The target is C-factor, from Euteleostomi, possibly a single domain of it.

Target sequence: MKRAEGTGKSAIVHISALLGSLEDVPSLFSHFPVISYRCSKAALNMLSRCQSVGYKQDGILSIAIHPGWVKTDMGGDQAPLTKEDSVGAMMKIIYSLSEEQSGTFVDWKGKTIPW

Starting minibinder: NSFFELYFLSEEEIEEILESKAEKGESSVEFELKVKSEEELENFISKLLSAVLKLKKKLAKKKKSSFLAAPTIKFFMN

Structure prediction before any mutation:
């Protein structure tokens, strides 16, 4: 519940992806060989990490979140996660985001993804 | 691109912004928001995710392997 004006959170949330993990490339590449996409998300992760250091004095947090594999509609999609579930899960992370979680890369459940 | 105006954007307008920035070679697109509540932020994120998913589907039909400009949300919540 938000009651106090001027005590709100300032944060940067990057919509990243598991496929941007360098560590997980050997285990995932054969299923998802989309190199350009991976590179773009890895760059986003680097940006987020840099922001967590560079904006610390300004009180601005930065986090990279993988939203999960999300269905594009409600019928017949192979993705296991609905948009509503992904958004709801990410909002829990964003609302509880603190300096401890700044500069991290997590999935929608809040689980750390290796860089 | 004032931060108040951005949360009024339609899903389609967000998609157009993402597509335009990707065409210009930008790796990310920052949406700056000043929101009064979790509901306003959640609504924007929902529209953003919808736009991203729609655009990814569009790019897959064109068989493009290029990246999509990644969305970033910079927000302040009162």

Every structure and outcome here is a prediction of how the two proteins meet, and none is a laboratory measurement.

What happens with tyrosine in place of Phe67, in a binder loop?

Result: The modelled interaction stays about the same. Phe67 rests against the target's Ser40, whereas tyrosine only grazes Ser40 and Tyr37, and binder Leu49 loses touch with target Val70. The added hydroxyl finds no steady partner, and the starting design remains the current lead.

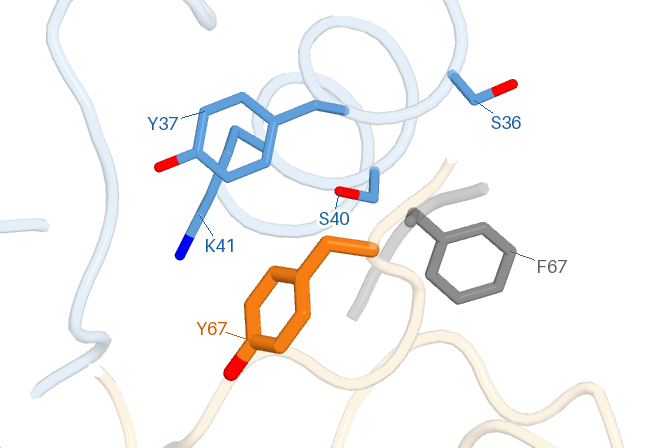
Tyrosine (orange) in place of Phe67 (gray), with target Ser36, Tyr37, Ser40 and Lys41 in blue. Each close-up shows one of several predicted models, with close polar atoms joined by dashes; the text goes by what most predictions agree on, which may be fewer bonds.

How does tyrosine fare in place of Phe76, on the binder's second strand?

Result: There is little change in the modelled interaction. Either ring lies against target Ser10, so the hydroxyl seems to add nothing, while binder Glu42 loses contact with target Val87. Phe76 stays.

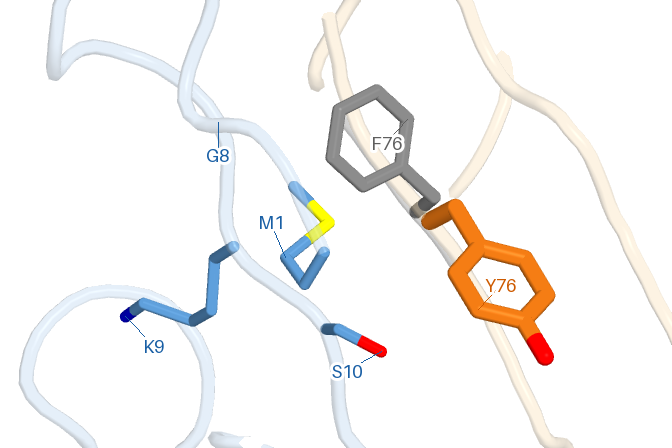
Tyrosine in place of Phe76, near target Gly8, Lys9 and Ser10.

What about phenylalanine in place of Leu41, on the binder's third helix?

Result: The modelled interaction gets stronger. Both side chains meet target Met91, but binder Phe75 now also touches target Val13, and binder Met77 reaches target Tyr95. A broad ring suits methionine's flexible, nonpolar side chain and may help the neighbouring strand settle. This variant becomes the current lead.

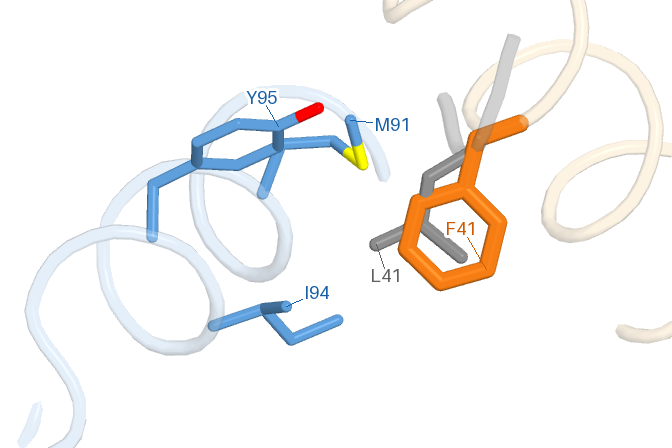
Phenylalanine in place of Leu41, beside target Met91, Ile94 and Tyr95.

Farther along that helix, what does phenylalanine do in place of Ala60?

Result: It strengthens the modelled interaction. Alanine makes no lasting contact, whereas the ring reaches the target's Leu19, Val34, Tyr37 and Met74. It probably covers a hydrophobic patch that a methyl group is too short to reach. Phe60 joins the current lead.

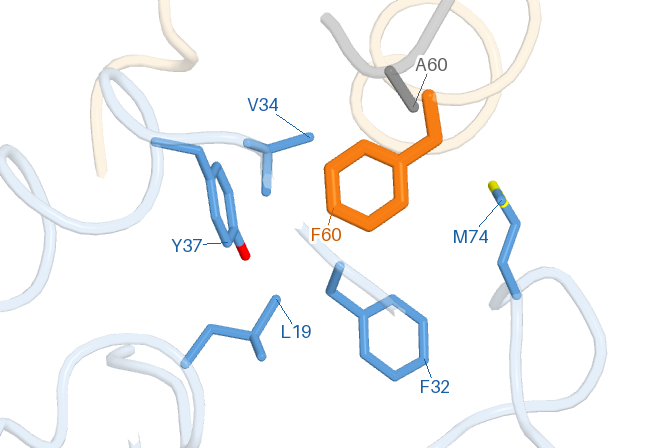
Phenylalanine in place of Ala60, among target Leu19, Phe32, Val34, Tyr37 and Met74.

What if the binder takes tyrosine in place of Leu53, glutamine in place of Phe67, and leucines in place of Lys74 and Phe76?

Result: The modelled interaction gets much weaker. On the helix, Tyr53 keeps target Val70, adds Pro67 and Thr72, and hydrogen-bonds to the Gly68 backbone. In the loop, Gln67 still meets target Ser40. The strand positions, however, give up target Ile12, Gly8 and Lys9 for Met1, and binder Ser46 and Leu49 lose target Val87 and Lys83. These losses may outweigh the gains, though no single mutation can be blamed. The set is dropped.

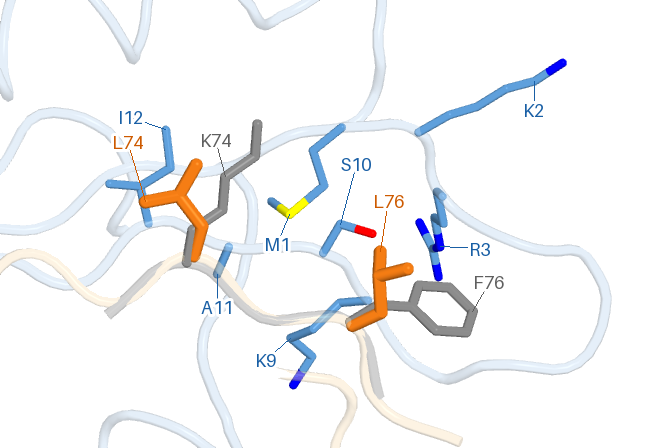
Leucines in place of Lys74 and Phe76, with target Met1, Lys9, Ser10 and Ile12.

How does the binder respond to glycine in place of Ser28, serine in place of Glu38, alanine in place of Ser50 and lysine in place of Pro71?

Result: The modelled interaction weakens sharply, and the binder can no longer be placed reliably. In the current lead, Ser28 brushes target Leu44 and Leu47, Glu38 leans on Tyr95, and Ser50 hydrogen-bonds to Lys83. Pro71 sits against target Ile15 and pairs with its backbone. Alanine cannot make Ser50's side-chain bond, and removing proline or adding glycine could loosen the strands, but these effects cannot be separated. None is kept.

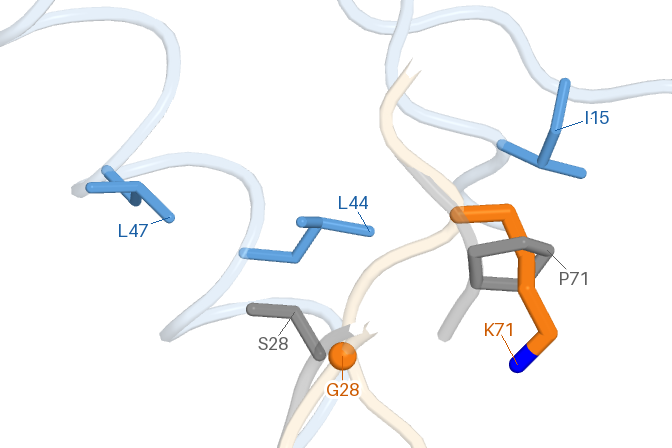
Lysine in place of Pro71 and glycine in place of Ser28, with target Ile15, Leu44 and Leu47.

What follows from tryptophans in place of the binder's Phe41 and Met77, histidine in place of Lys56 and serine in place of Ile73?

Result: The modelled interaction is far weaker, with no dependable binding arrangement. In the current lead, Phe41 meets target Met91, Lys56 meets Tyr37, and Met77 meets Lys9 and Tyr95. Ile73 and Met77 also pair with the target's backbone at Val13 and Lys9. The tryptophans might crowd this region, and serine favors a strand less than isoleucine does, but the cause is unresolved. The current lead stands.

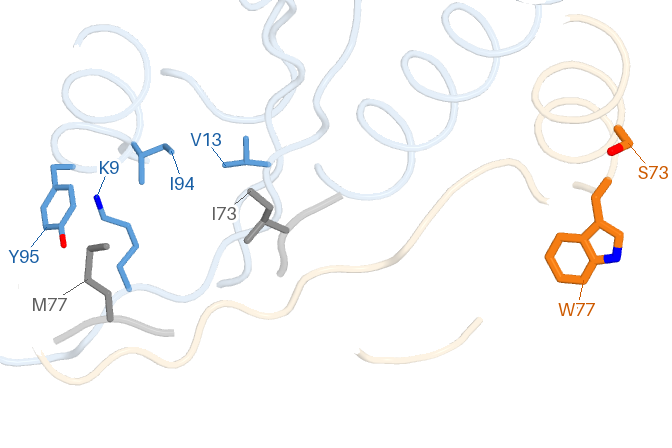
Tryptophan in place of Met77 and serine in place of Ile73, overlaid on the current lead's pose near target Lys9, Val13, Ile94 and Tyr95.

Suppose the binder has isoleucines in place of Glu38 and Leu53, arginine in place of Lys57 and methionine in place of Phe75: what then?

Result: The modelled interaction gets weaker. Ile38 still touches target Tyr95, Ile53 keeps Val70, and Arg57 merely skims Thr72 and Asp73. Met75 retains the ring's partners, target Ala11, Val13 and Ile94. Elsewhere, binder Phe41 gains contacts while Ser46 and Phe76 lose some. The contacts offer no clear explanation, and the mutations are set aside.

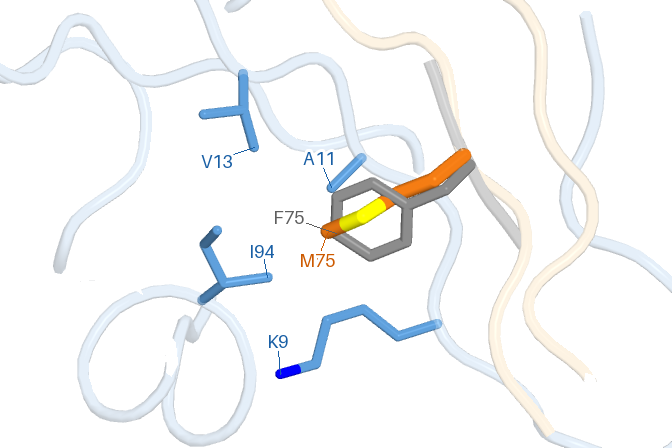
Methionine in place of Phe75, near target Ala11, Val13 and Ile94.

What is the effect of methionine in place of Ala69, in the binder loop?

Result: A weaker modelled interaction follows. Neither residue holds a contact with the target, although binder Leu49 loses target Lys83. Any effect is presumably indirect, perhaps through the loop's shape. Ala69 stays.

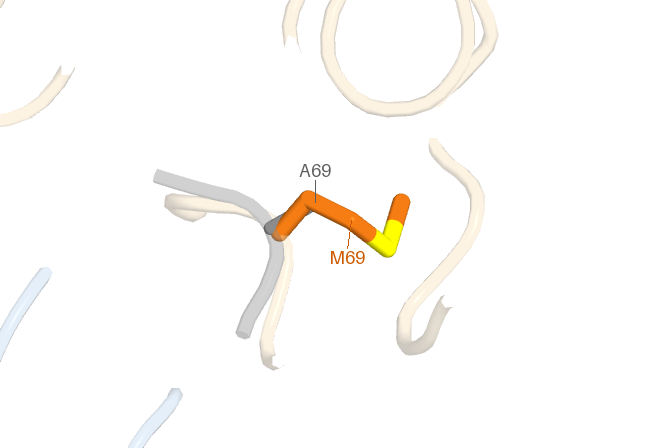
Methionine in place of Ala69, with no target residue close enough to draw.

How does leucine behave in place of the binder's Phe75?

Result: It weakens the modelled interaction. The backbone bond to target Ala11 survives, but the side-chain packing against Ala11, Val13 and Ile94 disappears. Binder Phe41 picks up target Ile94 and Tyr95, apparently without making up the loss. Leucine is hydrophobic too, so the ring's reach and shape probably matter. Phe75 is retained.

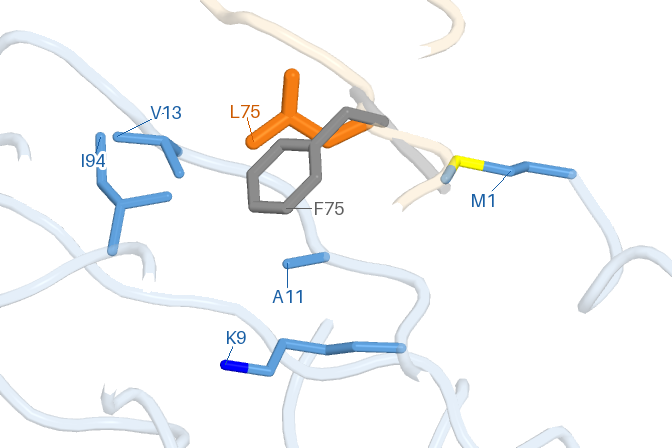
Leucine in place of Phe75, near target Ala11, Val13 and Ile94.

On the same strand, what comes of serine in place of Thr72?

Result: The modelled interaction grows stronger. Threonine touches target His14, but in the current lead it lacks the hydrogen bond it made in the starting design. Serine both touches and bonds to His14, perhaps because its hydroxyl turns more freely without the neighbouring methyl group. Ser72 is carried forward.

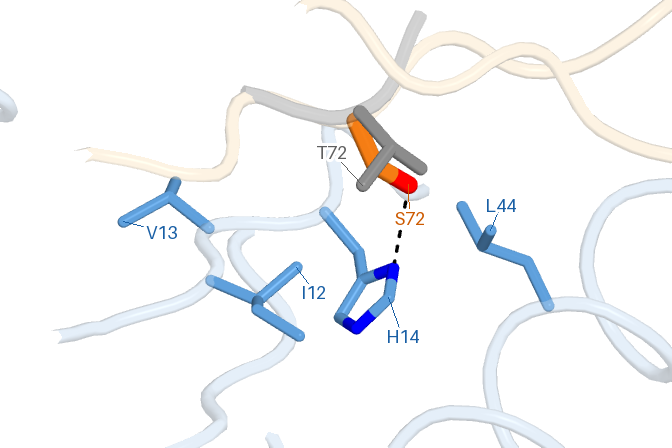
Serine in place of Thr72, near target Ile12, Val13, His14 and Leu44.

What happens to the binder with leucine in place of Phe60, valine in place of Ala70, tyrosine in place of Ile73 and asparagine in place of Phe75?

Result: The modelled interaction becomes much weaker, and the binder's position is uncertain. The mutations remove the ring facing target Leu19, Val34, Tyr37 and Met74, and the ring facing Ala11, Val13 and Ile94. They also add bulk where Ala70 meets target Lys41 and Leu44, and where Ile73 pairs with Val13. Earlier rounds make the lost rings plausible causes, without proving it here. The set is discarded.

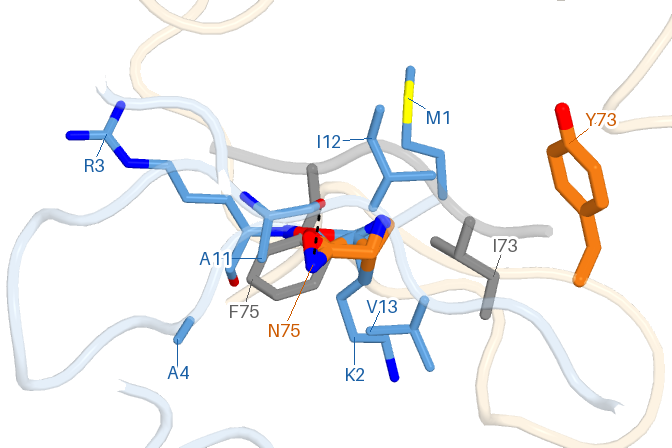
Asparagine in place of Phe75 and tyrosine in place of Ile73, with target Ala11, Ile12 and Val13.

What about asparagine in place of Leu59, on the binder's third helix?

Result: The modelled interaction is essentially unchanged. Leucine only brushes target Tyr37, so little seems lost when asparagine makes no steady contact. Binder Phe67 gains target Cys39, but the current lead keeps Leu59.

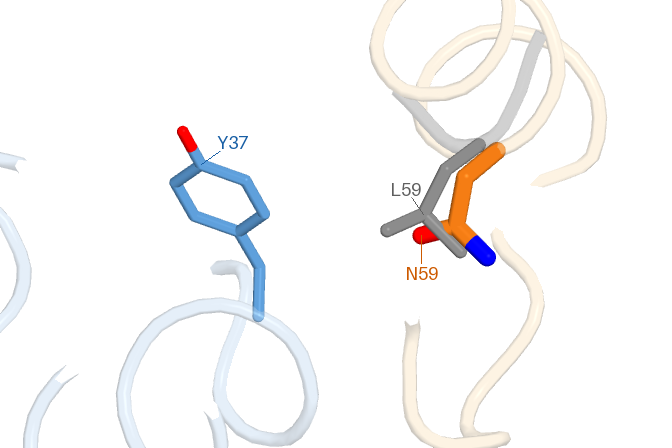
Asparagine in place of Leu59, near target Tyr37.

And glycine in place of Leu48, on the same helix?

Result: The modelled interaction weakens greatly, leaving no trustworthy placement. Leu48 hardly meets target Ile15, so direct contact explains little. More likely it supports the binder's own core, and glycine both leaves a cavity and destabilizes the helix. Leu48 stays.

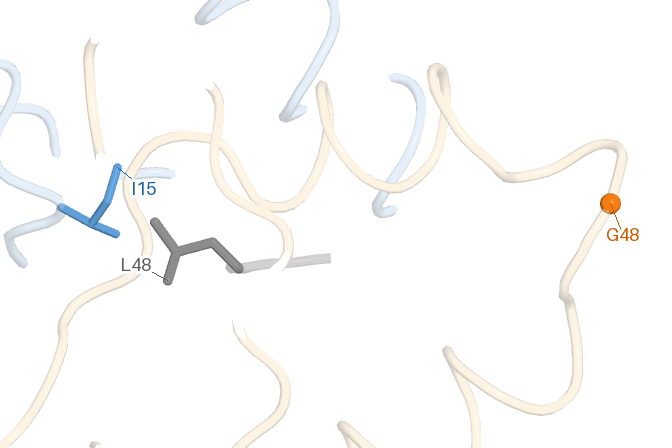
Glycine in place of Leu48, overlaid on the current lead's pose near target Ile15.

What does valine do in place of Ile45, also on that helix?

Result: It leaves the modelled interaction about level. Valine keeps the contact with target Val87 and also touches Met91. Either branched, nonpolar side chain appears to fit this surface, and Ile45 remains.

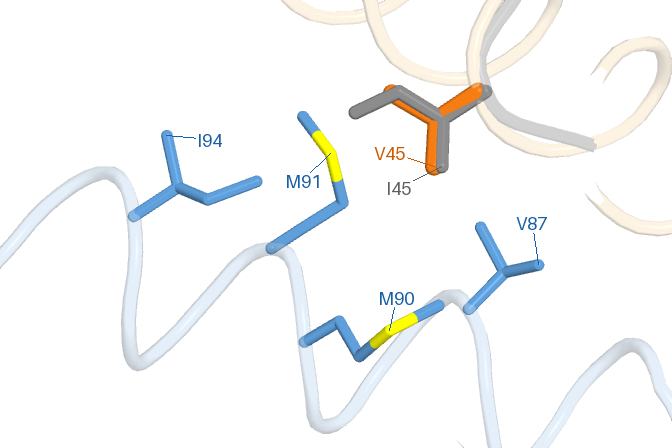
Valine in place of Ile45, near target Val87, Met90, Met91 and Ile94.

How does the binder fare with valines in place of Ser46 and Lys74, threonine in place of Phe67 and tyrosine in place of Met77?

Result: The modelled interaction gets far weaker. Val46 still meets target Val87, Val74 keeps Ile12, and Tyr77 keeps Lys9 and Tyr95. Thr67 gives up target Ser36 and only skims Ser40, while binder Glu42 and Phe76 lose target Val87 and Gly8. Such modest changes do not readily explain so large a drop. None of the mutations is adopted.

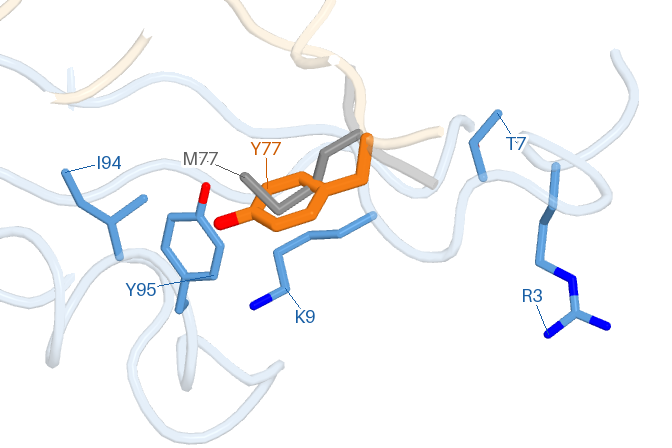
Tyrosine in place of Met77, near target Lys9, Ile94 and Tyr95.

What if the binder carries lysine in place of Glu38, glutamate in place of Lys56, phenylalanine in place of Leu68 and arginine in place of Lys74?

Result: The modelled interaction gets stronger. On the helix, Lys38 adds target Met91 to the existing Tyr95 contact, and Glu56 trades a salt bridge with target Asp73 for a hydrogen bond to Tyr37. In the loop, Phe68 keeps target Tyr37 and the backbone bond to Ser40 while adding Lys41. Arg74 lies against target Ile12 as lysine did, and binder Ser27 and Phe76 gain target Ser40 and Ser10. Fuller packing around Tyr37 may help, but the credit belongs to the group, which is kept whole.

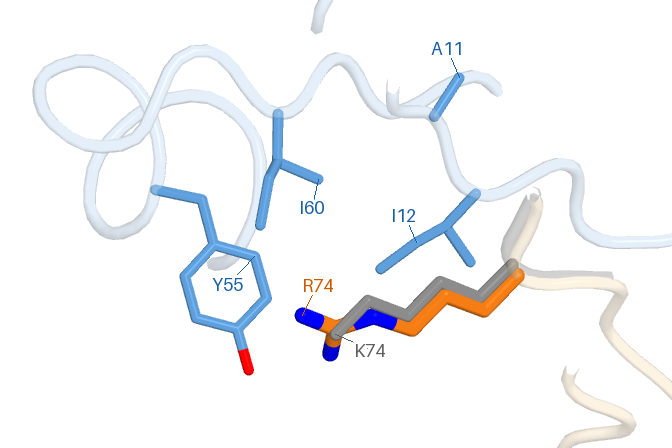
Arginine in place of Lys74, near target Ala11, Ile12, Tyr55 and Ile60.

This variant is the best overall, combining Lys38, Phe41, Glu56, Phe60, Phe68, Ser72 and Arg74. Its interface is predicted with confidence, and its modelled interaction is far stronger than the starting design's.

Final sequence: NSFFELYFLSEEEIEEILESKAEKGESSVEFELKVKSKEEFENFISKLLSAVLKLEKKLFKKKKSSFFAAPSIRFFMN

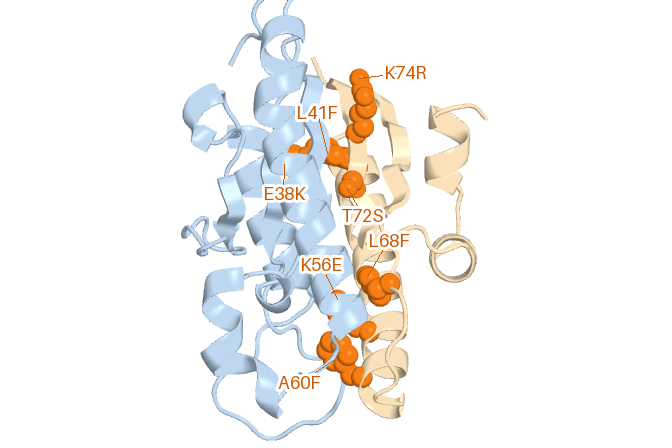
The final complex, with the target pale blue, the binder pale orange and the side chains that differ from the start as orange spheres.

What does this target want from a binder? The predictions favor a strand, binder residues 71 to 77, whose backbone pairs with the target's Ile15, Val13, Ala11 and Lys9. Along it, they favor phenylalanine at 75 to reach target Val13 and Ile94, and a small hydroxyl side chain at 72 for target His14.

On the binder's helix, they favor aromatic rings at 41, against target Met91, and at 60, against target Leu19, Val34 and Tyr37. Binder Leu49 and Leu53 cover target Pro67, Val70 and Thr72. Polar support comes from binder Ser46 and Ser50 bonding to target Lys83, and from binder Lys57 forming a salt bridge with target Asp73. Binder Lys38, Glu56, Phe68 and Arg74 are favored only as a set.

The predictions tolerate tyrosine at binder positions 67 and 76, valine at 45 and asparagine at 59, without rewarding them. They disfavor leucine at 75, methionine at 69 and, most strongly among single mutations, glycine at 48. Even a residue that scarcely meets the target may be needed to hold the binder in shape.